# Reading a nanobody interface on a MarR regulator

A leucine on a helix, directly beside an arginine, stands out as a greasy spot in a site rich in charged side chains. It belongs to our target, a MarR-family DNA-binding transcriptional regulator from Thermomonosporaceae. The binder is a 123-residue nanobody. All structures and binding effects here are computed predictions rather than measurements.

Target sequence: MDDAGAPLEPRELRAWMAFLAAGHLIEHEVERQLKRDGGLSHPEFEVLLRLSAAEGERMRMSDLAREVMVSKSRLTYQVTQLERAGLVKRTACESDRRSVWAELTDAGTAALAAVRPGHREVVREVLIEVLTPEEIDLLGDALSRVAGRLRER

Starting nanobody: EVQLVESGGRLVRTGGSLRLSCAASGFTPSIYAMGWFRQAPGKEREVVAAIITLYEEATHASFVKGRFTISRDNAKNTVYLQMNSLKPEDTAVYYCAASRDFGFTRVEDYDYWGQGTQVTVSS

Numbering runs sequentially along each chain and follows no antibody scheme. Every swap is in the binder, and each mutant is compared with the working design, meaning the best so far.

## CDR2 and the target's helices

Q: Binder Tyr55, in the CDR2 loop, rests against target Leu49. Does lysine in place of Tyr55 make the binder stick better?

A: No, predicted binding is worse. The mutant has no reliable bound position, so its contacts are unknown. A flexible, positive lysine is probably a poor substitute for a ring beside a leucine and several arginines.

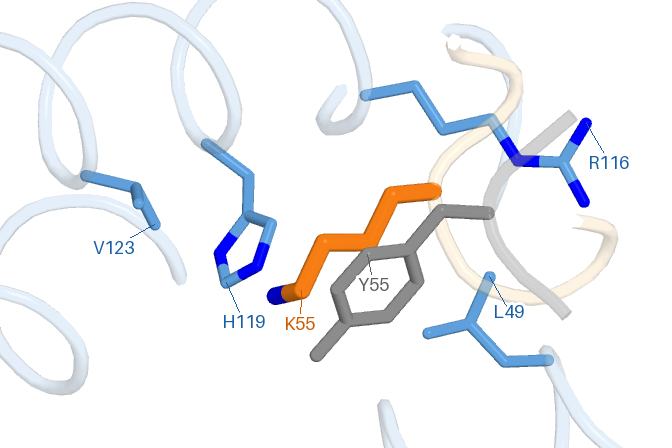
Lysine in place of Tyr55 near target Leu49, Arg116, His119 and Val123, with the old side chain gray, the new one orange and target residues blue. Only one of the repeated predictions is pictured each time, with dashes for its possible hydrogen bonds; the text follows the consensus of the predictions, so the two can differ.

Q: Binder Leu54 touches target Leu49 and Arg50, while Glu56 forms a salt bridge with target Arg116. How would you classify serine in place of Leu54 with arginine in place of Glu56?

A: Affinity-reducing, by prediction, with no dependable placement. Losing a nonpolar contact and facing one arginine with another could each be responsible.

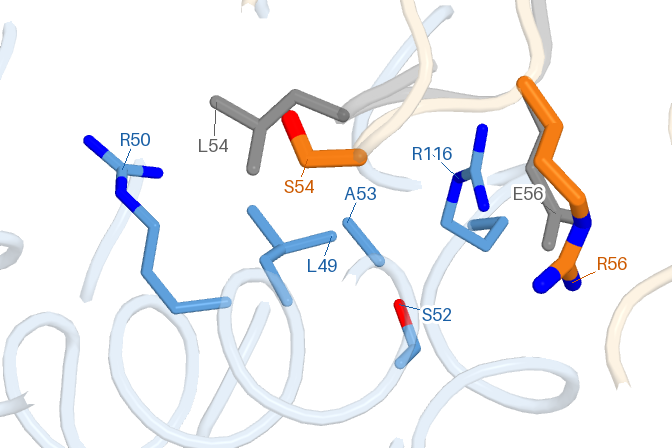
Serine in place of Leu54 and arginine in place of Glu56, near target Leu49, Arg50 and Arg116.

Q: Binder Thr53 grazes target Ala53, Leu54 meets target Leu49 and Arg50, and Glu57 pairs with target Arg120. What is the impact of histidine in place of Thr53, tryptophan in place of Leu54 and aspartate in place of Glu57?

A: Computed binding strength decreases, and the complex is uncertain. Tryptophan may be too bulky here, but its effect is not isolated.

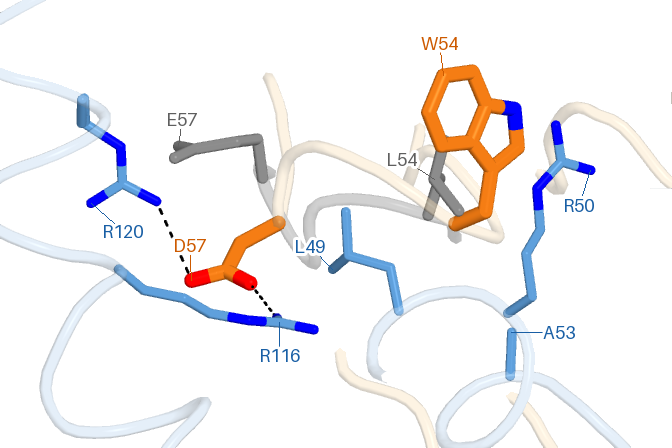
Tryptophan in place of Leu54 and aspartate in place of Glu57, near target Leu49, Arg50 and Arg120.

Q: Is glutamate in place of Leu54 alone, beside target Leu49 and Arg50, a gain, a loss or neutral?

A: A predicted loss, with no trustworthy pose. Despite the nearby arginine, this position seems to need a nonpolar partner for the target's leucine.

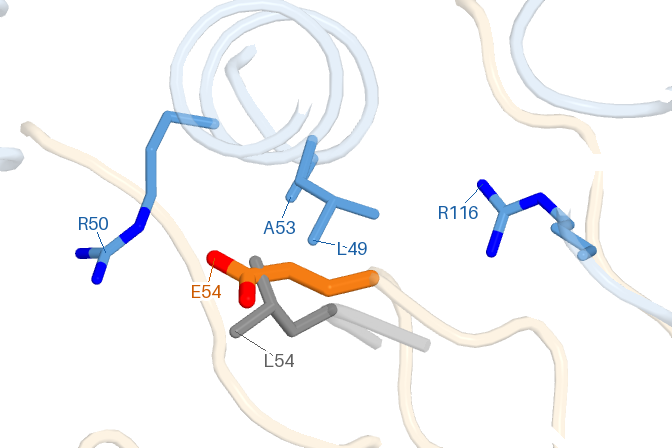
Glutamate in place of Leu54, near target Leu49, Arg50, Ala53 and Arg116.

Q: Binder Tyr55, Glu56 and Glu57 meet target Leu49, Arg116 and Arg120, respectively. Does binding improve with asparagine in place of Tyr55, glutamine in place of Glu56 and tyrosine in place of Glu57?

A: No, it is expected to worsen. The new contacts cannot be assigned, but removing a ring and both salt-bridging charges is a plausible cause.

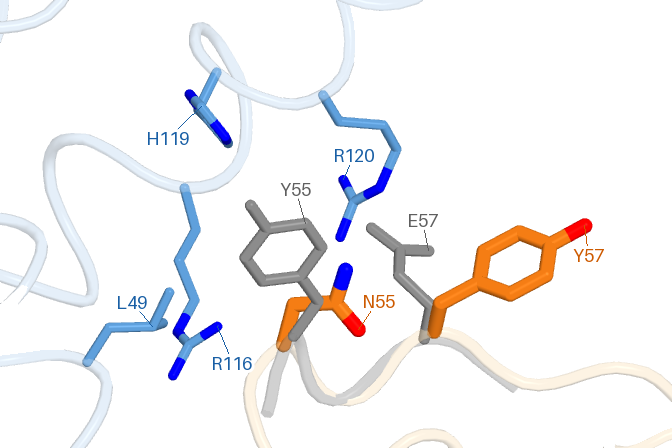
Asparagine in place of Tyr55 and tyrosine in place of Glu57, laid onto the earlier pose near target Leu49, Arg116, His119 and Arg120.

## CDR1 and its neighboring loops

Q: Binder Ile31, in CDR1, has no consistent contact with the target. Is leucine in place of Ile31 affinity-enhancing, affinity-reducing or neutral?

A: Affinity-enhancing in the prediction, so Leu31 enters the working design. It makes no consistent contact either, and binder Glu56 loses its packing against target Arg116. The contacts do not explain the gain.

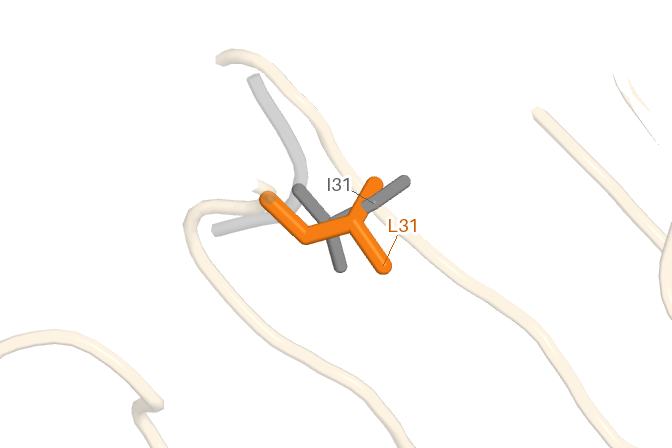
Leucine in place of Ile31, with no target residue close enough to be drawn.

Q: Binder Thr28 touches target Asp63, Thr53 grazes target Ala53, and Tyr55 now lies against target Leu49 and His119, hydrogen-bonding to the latter. What happens with serine in place of Thr28, isoleucine in place of Thr53 and arginine in place of Tyr55?

A: Predicted binding strength falls sharply, and no convincing pose emerges. A positive charge at binder position 55 is again a suspect, though the other swaps may contribute.

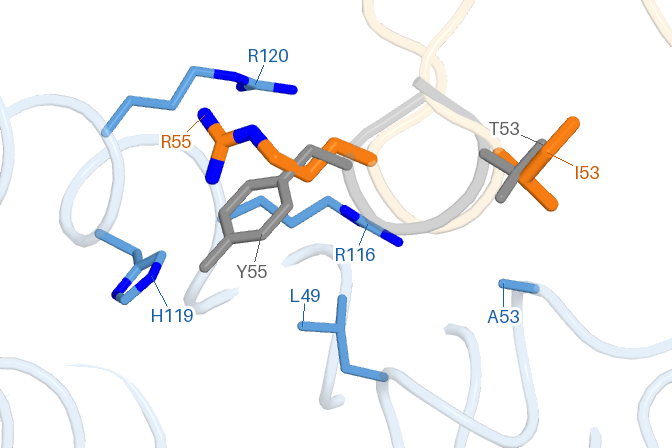
Arginine in place of Tyr55 and isoleucine in place of Thr53, laid onto the earlier pose near target Leu49, Ala53 and His119.

Q: Binder Leu54 still meets target Leu49 and Arg50. In CDR3, Phe102 touches target Ser144 and Arg151, and Arg106 pairs with target Asp141. How would you label methionine in place of Leu54, tryptophan in place of Phe102 and proline in place of Arg106?

A: A large computed loss, with the placement unresolved. Proline cannot keep the salt bridge and may distort the loop, while the other swaps may fit poorly.

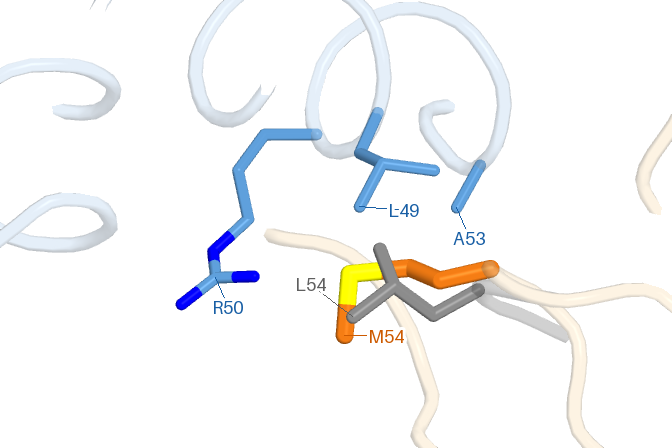
Methionine in place of Leu54, near target Leu49, Arg50 and Ala53.

Q: Binder Pro29 touches target Glu67, Glu57 pairs with target Arg120, and Phe102 meets target Ser144 and Arg151. Do alanine in place of Pro29, phenylalanine in place of Glu57 and aspartate in place of Phe102 help the binder stick?

A: No, modelled binding is far worse, and no reliable complex forms. Giving up a charge pair in CDR2 and aromatic packing in CDR3 could both matter.

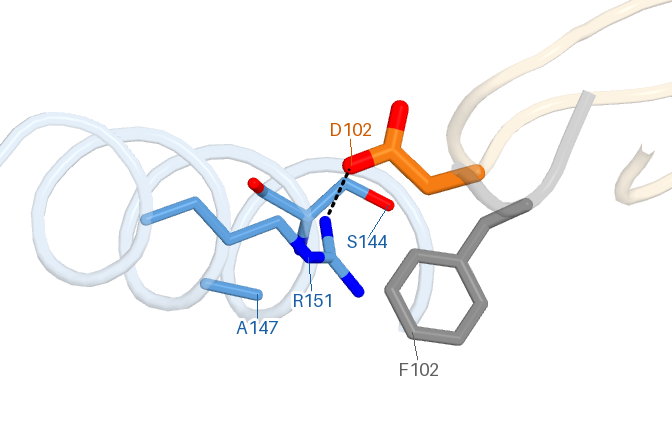
Aspartate in place of Phe102, near target Ser144, Ala147 and Arg151.

Q: Binder Thr28 contacts target Asp63, Leu54 target Leu49 and Arg50, and Glu57 target Arg120. How would you classify isoleucine in place of Thr28, alanine in place of Leu54 and methionine in place of Glu57?

A: Strongly affinity-reducing, as predicted here, with no credible pose. Alanine may be too short to reach the target's leucine, and methionine cannot form a salt bridge.

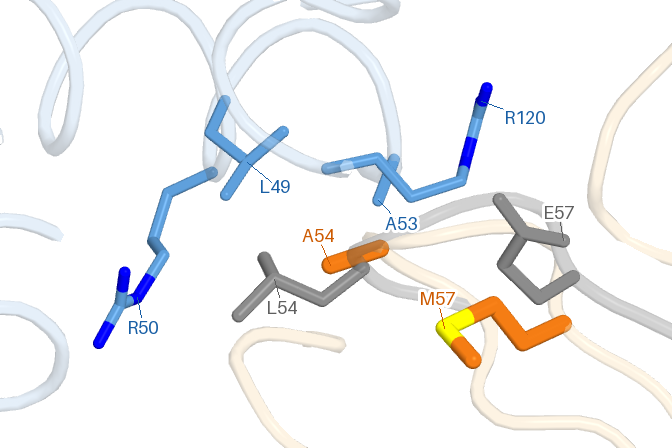
Alanine in place of Leu54 and methionine in place of Glu57, near target Leu49, Arg50 and Arg120.

## Around target Leu49 and Ala53

Q: Binder Pro29 rests on target Glu67, Ile52 has no regular partner, and Thr53 brushes target Ala53. What is the impact of glycine in place of Pro29, aspartate in place of Ile52 and histidine in place of Thr53?

A: Predicted binding strength increases greatly, and all three swaps join the working design. Binder His53 packs against and hydrogen-bonds to target Ser52 and Ala53, while its backbone bonds to target Arg116. Gly29 only skims the target, and Asp52 has no steady partner.

Binder Gly26 and Phe27 now engage target Glu55, and binder Leu31 bonds backbone to backbone with target Ala53. In exchange, binder Leu54, Tyr55 and Arg72 lose contacts with target Arg50, Leu49 and Ala53, respectively. Glycine's flexibility may let CDR1 settle differently, but no single swap can take the credit.

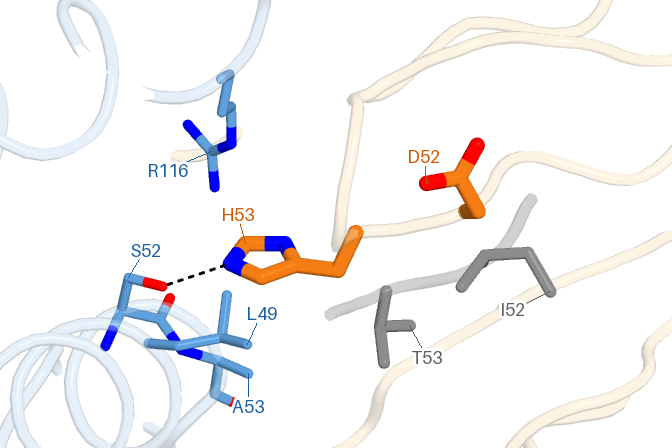
Histidine in place of Thr53 and aspartate in place of Ile52, near target Leu49, Ser52, Ala53 and Arg116.

Q: Binder Leu54 now touches target Leu49 and His119, with its backbone bonded to target Arg116, and Glu57 pairs with target Arg120. Is isoleucine in place of Leu54 with aspartate in place of Glu57 a gain, a loss or neutral?

A: A predicted gain, and both swaps carry forward. Ile54 keeps the contacts with target Leu49 and Arg116, and Asp57 keeps the salt bridge. Binder Arg72 gains a bond to the backbone of target Ser52, while binder Arg106 loses target Asp141. Similar chemistry in different shapes may seat the loop better.

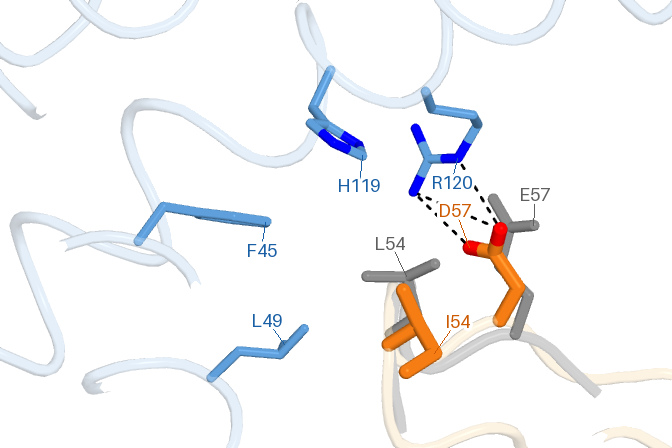
Isoleucine in place of Leu54 and aspartate in place of Glu57, near target Phe45, Leu49, His119 and Arg120.

Q: Binder Thr28 grazes target Met59 and Asp63, and Ile54 touches target Leu49. Tyr55 lies against target Arg116, His119 and Arg120, hydrogen-bonding to the histidine. Does binding improve with asparagine in place of Thr28, valine in place of Ile54 and aspartate in place of Tyr55?

A: No, it is predicted to be much worse, with no dependable pose. An acid may be unable to replace the ring's broad surface even among arginines, and valine also offers less packing.

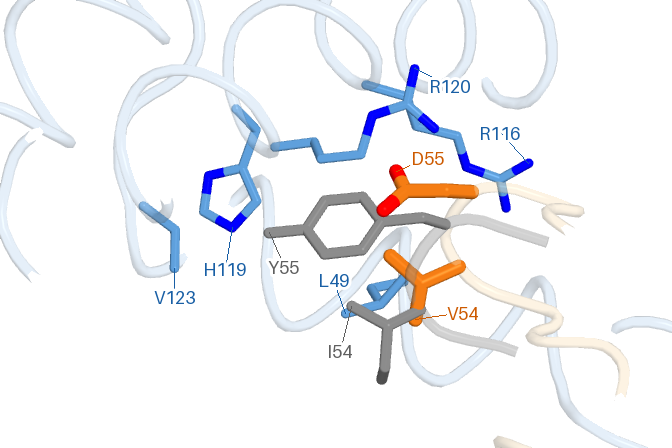
Aspartate in place of Tyr55 and valine in place of Ile54, near target Leu49, Arg116, His119 and Arg120.

Q: Binder Leu31 and His53 contact target Ala53, the His53 backbone bonds to target Arg116, and Asp57 pairs with target Arg120. How would you classify isoleucine in place of Leu31, threonine in place of His53 and glutamate in place of Asp57?

A: About neutral for computed affinity, so the working design stays. Those contacts survive, although binder Phe27 leaves target Ala54 and Glu55. Backbone bonds can probably tolerate these side chains, and either acid reaches the arginine. Because all three swaps restore starting residues, binder Gly29, Asp52 and Ile54 together appear sufficient for the predicted improvement.

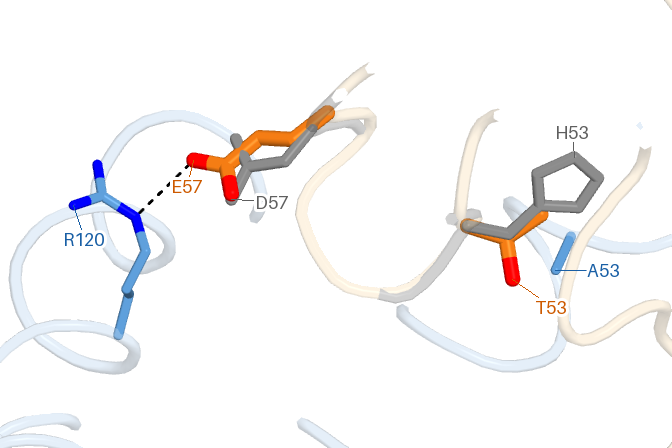
Threonine in place of His53 and glutamate in place of Asp57, near target Ala53 and Arg120.

## The target's arginines

Q: Binder Asp57 forms a salt bridge with target Arg120. What is the impact of glutamine in place of Asp57?

A: Expected binding strength decreases. Gln57 only brushes the arginine. Binder Tyr55 gains a backbone bond to it but stops packing against target Arg116, and binder Phe102 loses target Ser144. This lone swap suggests that the negative charge matters.

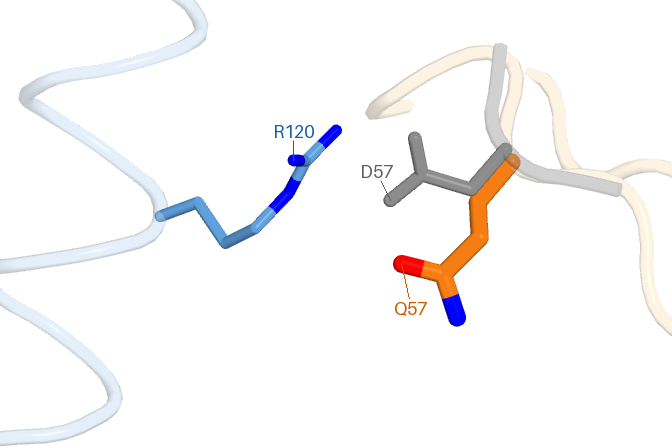
Glutamine in place of Asp57, near target Arg120.

Q: Binder Gly29 skims target Ala53, Ala54, Glu55, Met59 and Glu67, and Leu31 shares a backbone bond with target Ala53. How would you label lysine in place of Gly29 with arginine in place of Leu31?

A: A large predicted loss. Lys29 touches target Glu67, but Arg31 presses against target Arg50 and lies near target Arg151. Binder Ser30 and Asn77 gain contacts, while binder Phe27 and His53 lose packing. Charge repulsion is a likely cause, perhaps along with the loss of glycine's flexibility.

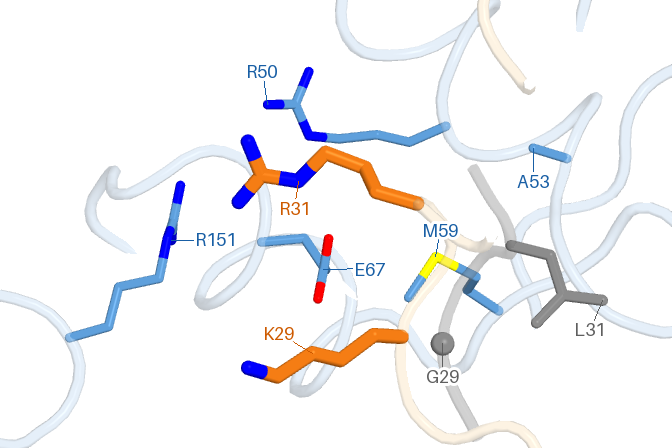
Lysine in place of Gly29 and arginine in place of Leu31, near target Arg50, Ala53, Glu67 and Arg151.

## The whole interface

The best design carries Gly29, Leu31, Asp52, His53, Ile54 and Asp57. It is predicted to bind far better than the starting nanobody, with a confidently modelled interface.

Final nanobody: EVQLVESGGRLVRTGGSLRLSCAASGFTGSLYAMGWFRQAPGKEREVVAAIDHIYEDATHASFVKGRFTISRDNAKNTVYLQMNSLKPEDTAVYYCAASRDFGFTRVEDYDYWGQGTQVTVSS

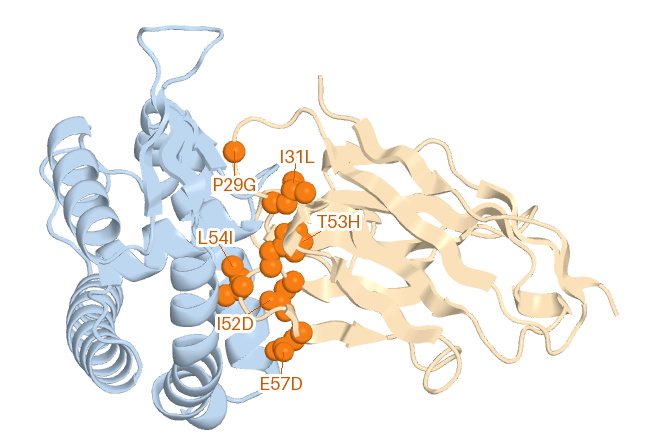
The final complex, with the target pale blue, the binder pale orange and side chains that differ from the start as orange spheres.

The predictions favor a CDR2 that combines packing with negative charge. Binder position 54 suits isoleucine or leucine against target Leu49, and position 55 suits tyrosine against target Arg116, His119 and Arg120. Acids at binder positions 56 and 57 pair with those two arginines, with the clearest evidence at 57.

In the favored CDR1, Gly29 accompanies backbone bonds to target Ala53 and Glu55, with binder Phe27 packed alongside. In CDR3, Arg100 and Asp101 pair with target Glu67 and Arg151, and Phe102 covers target Ser144, Ala147 and Arg151, though none of these three is tested alone.

The predictions argue against glutamate at binder position 54, lysine at 55 and loss of the acid at 57. Less certainly, since the evidence comes from combined swaps, they also discourage other replacements of Tyr55, changes to Phe102, and arginine at binder positions 31 or 56, where it would face the target's own arginines.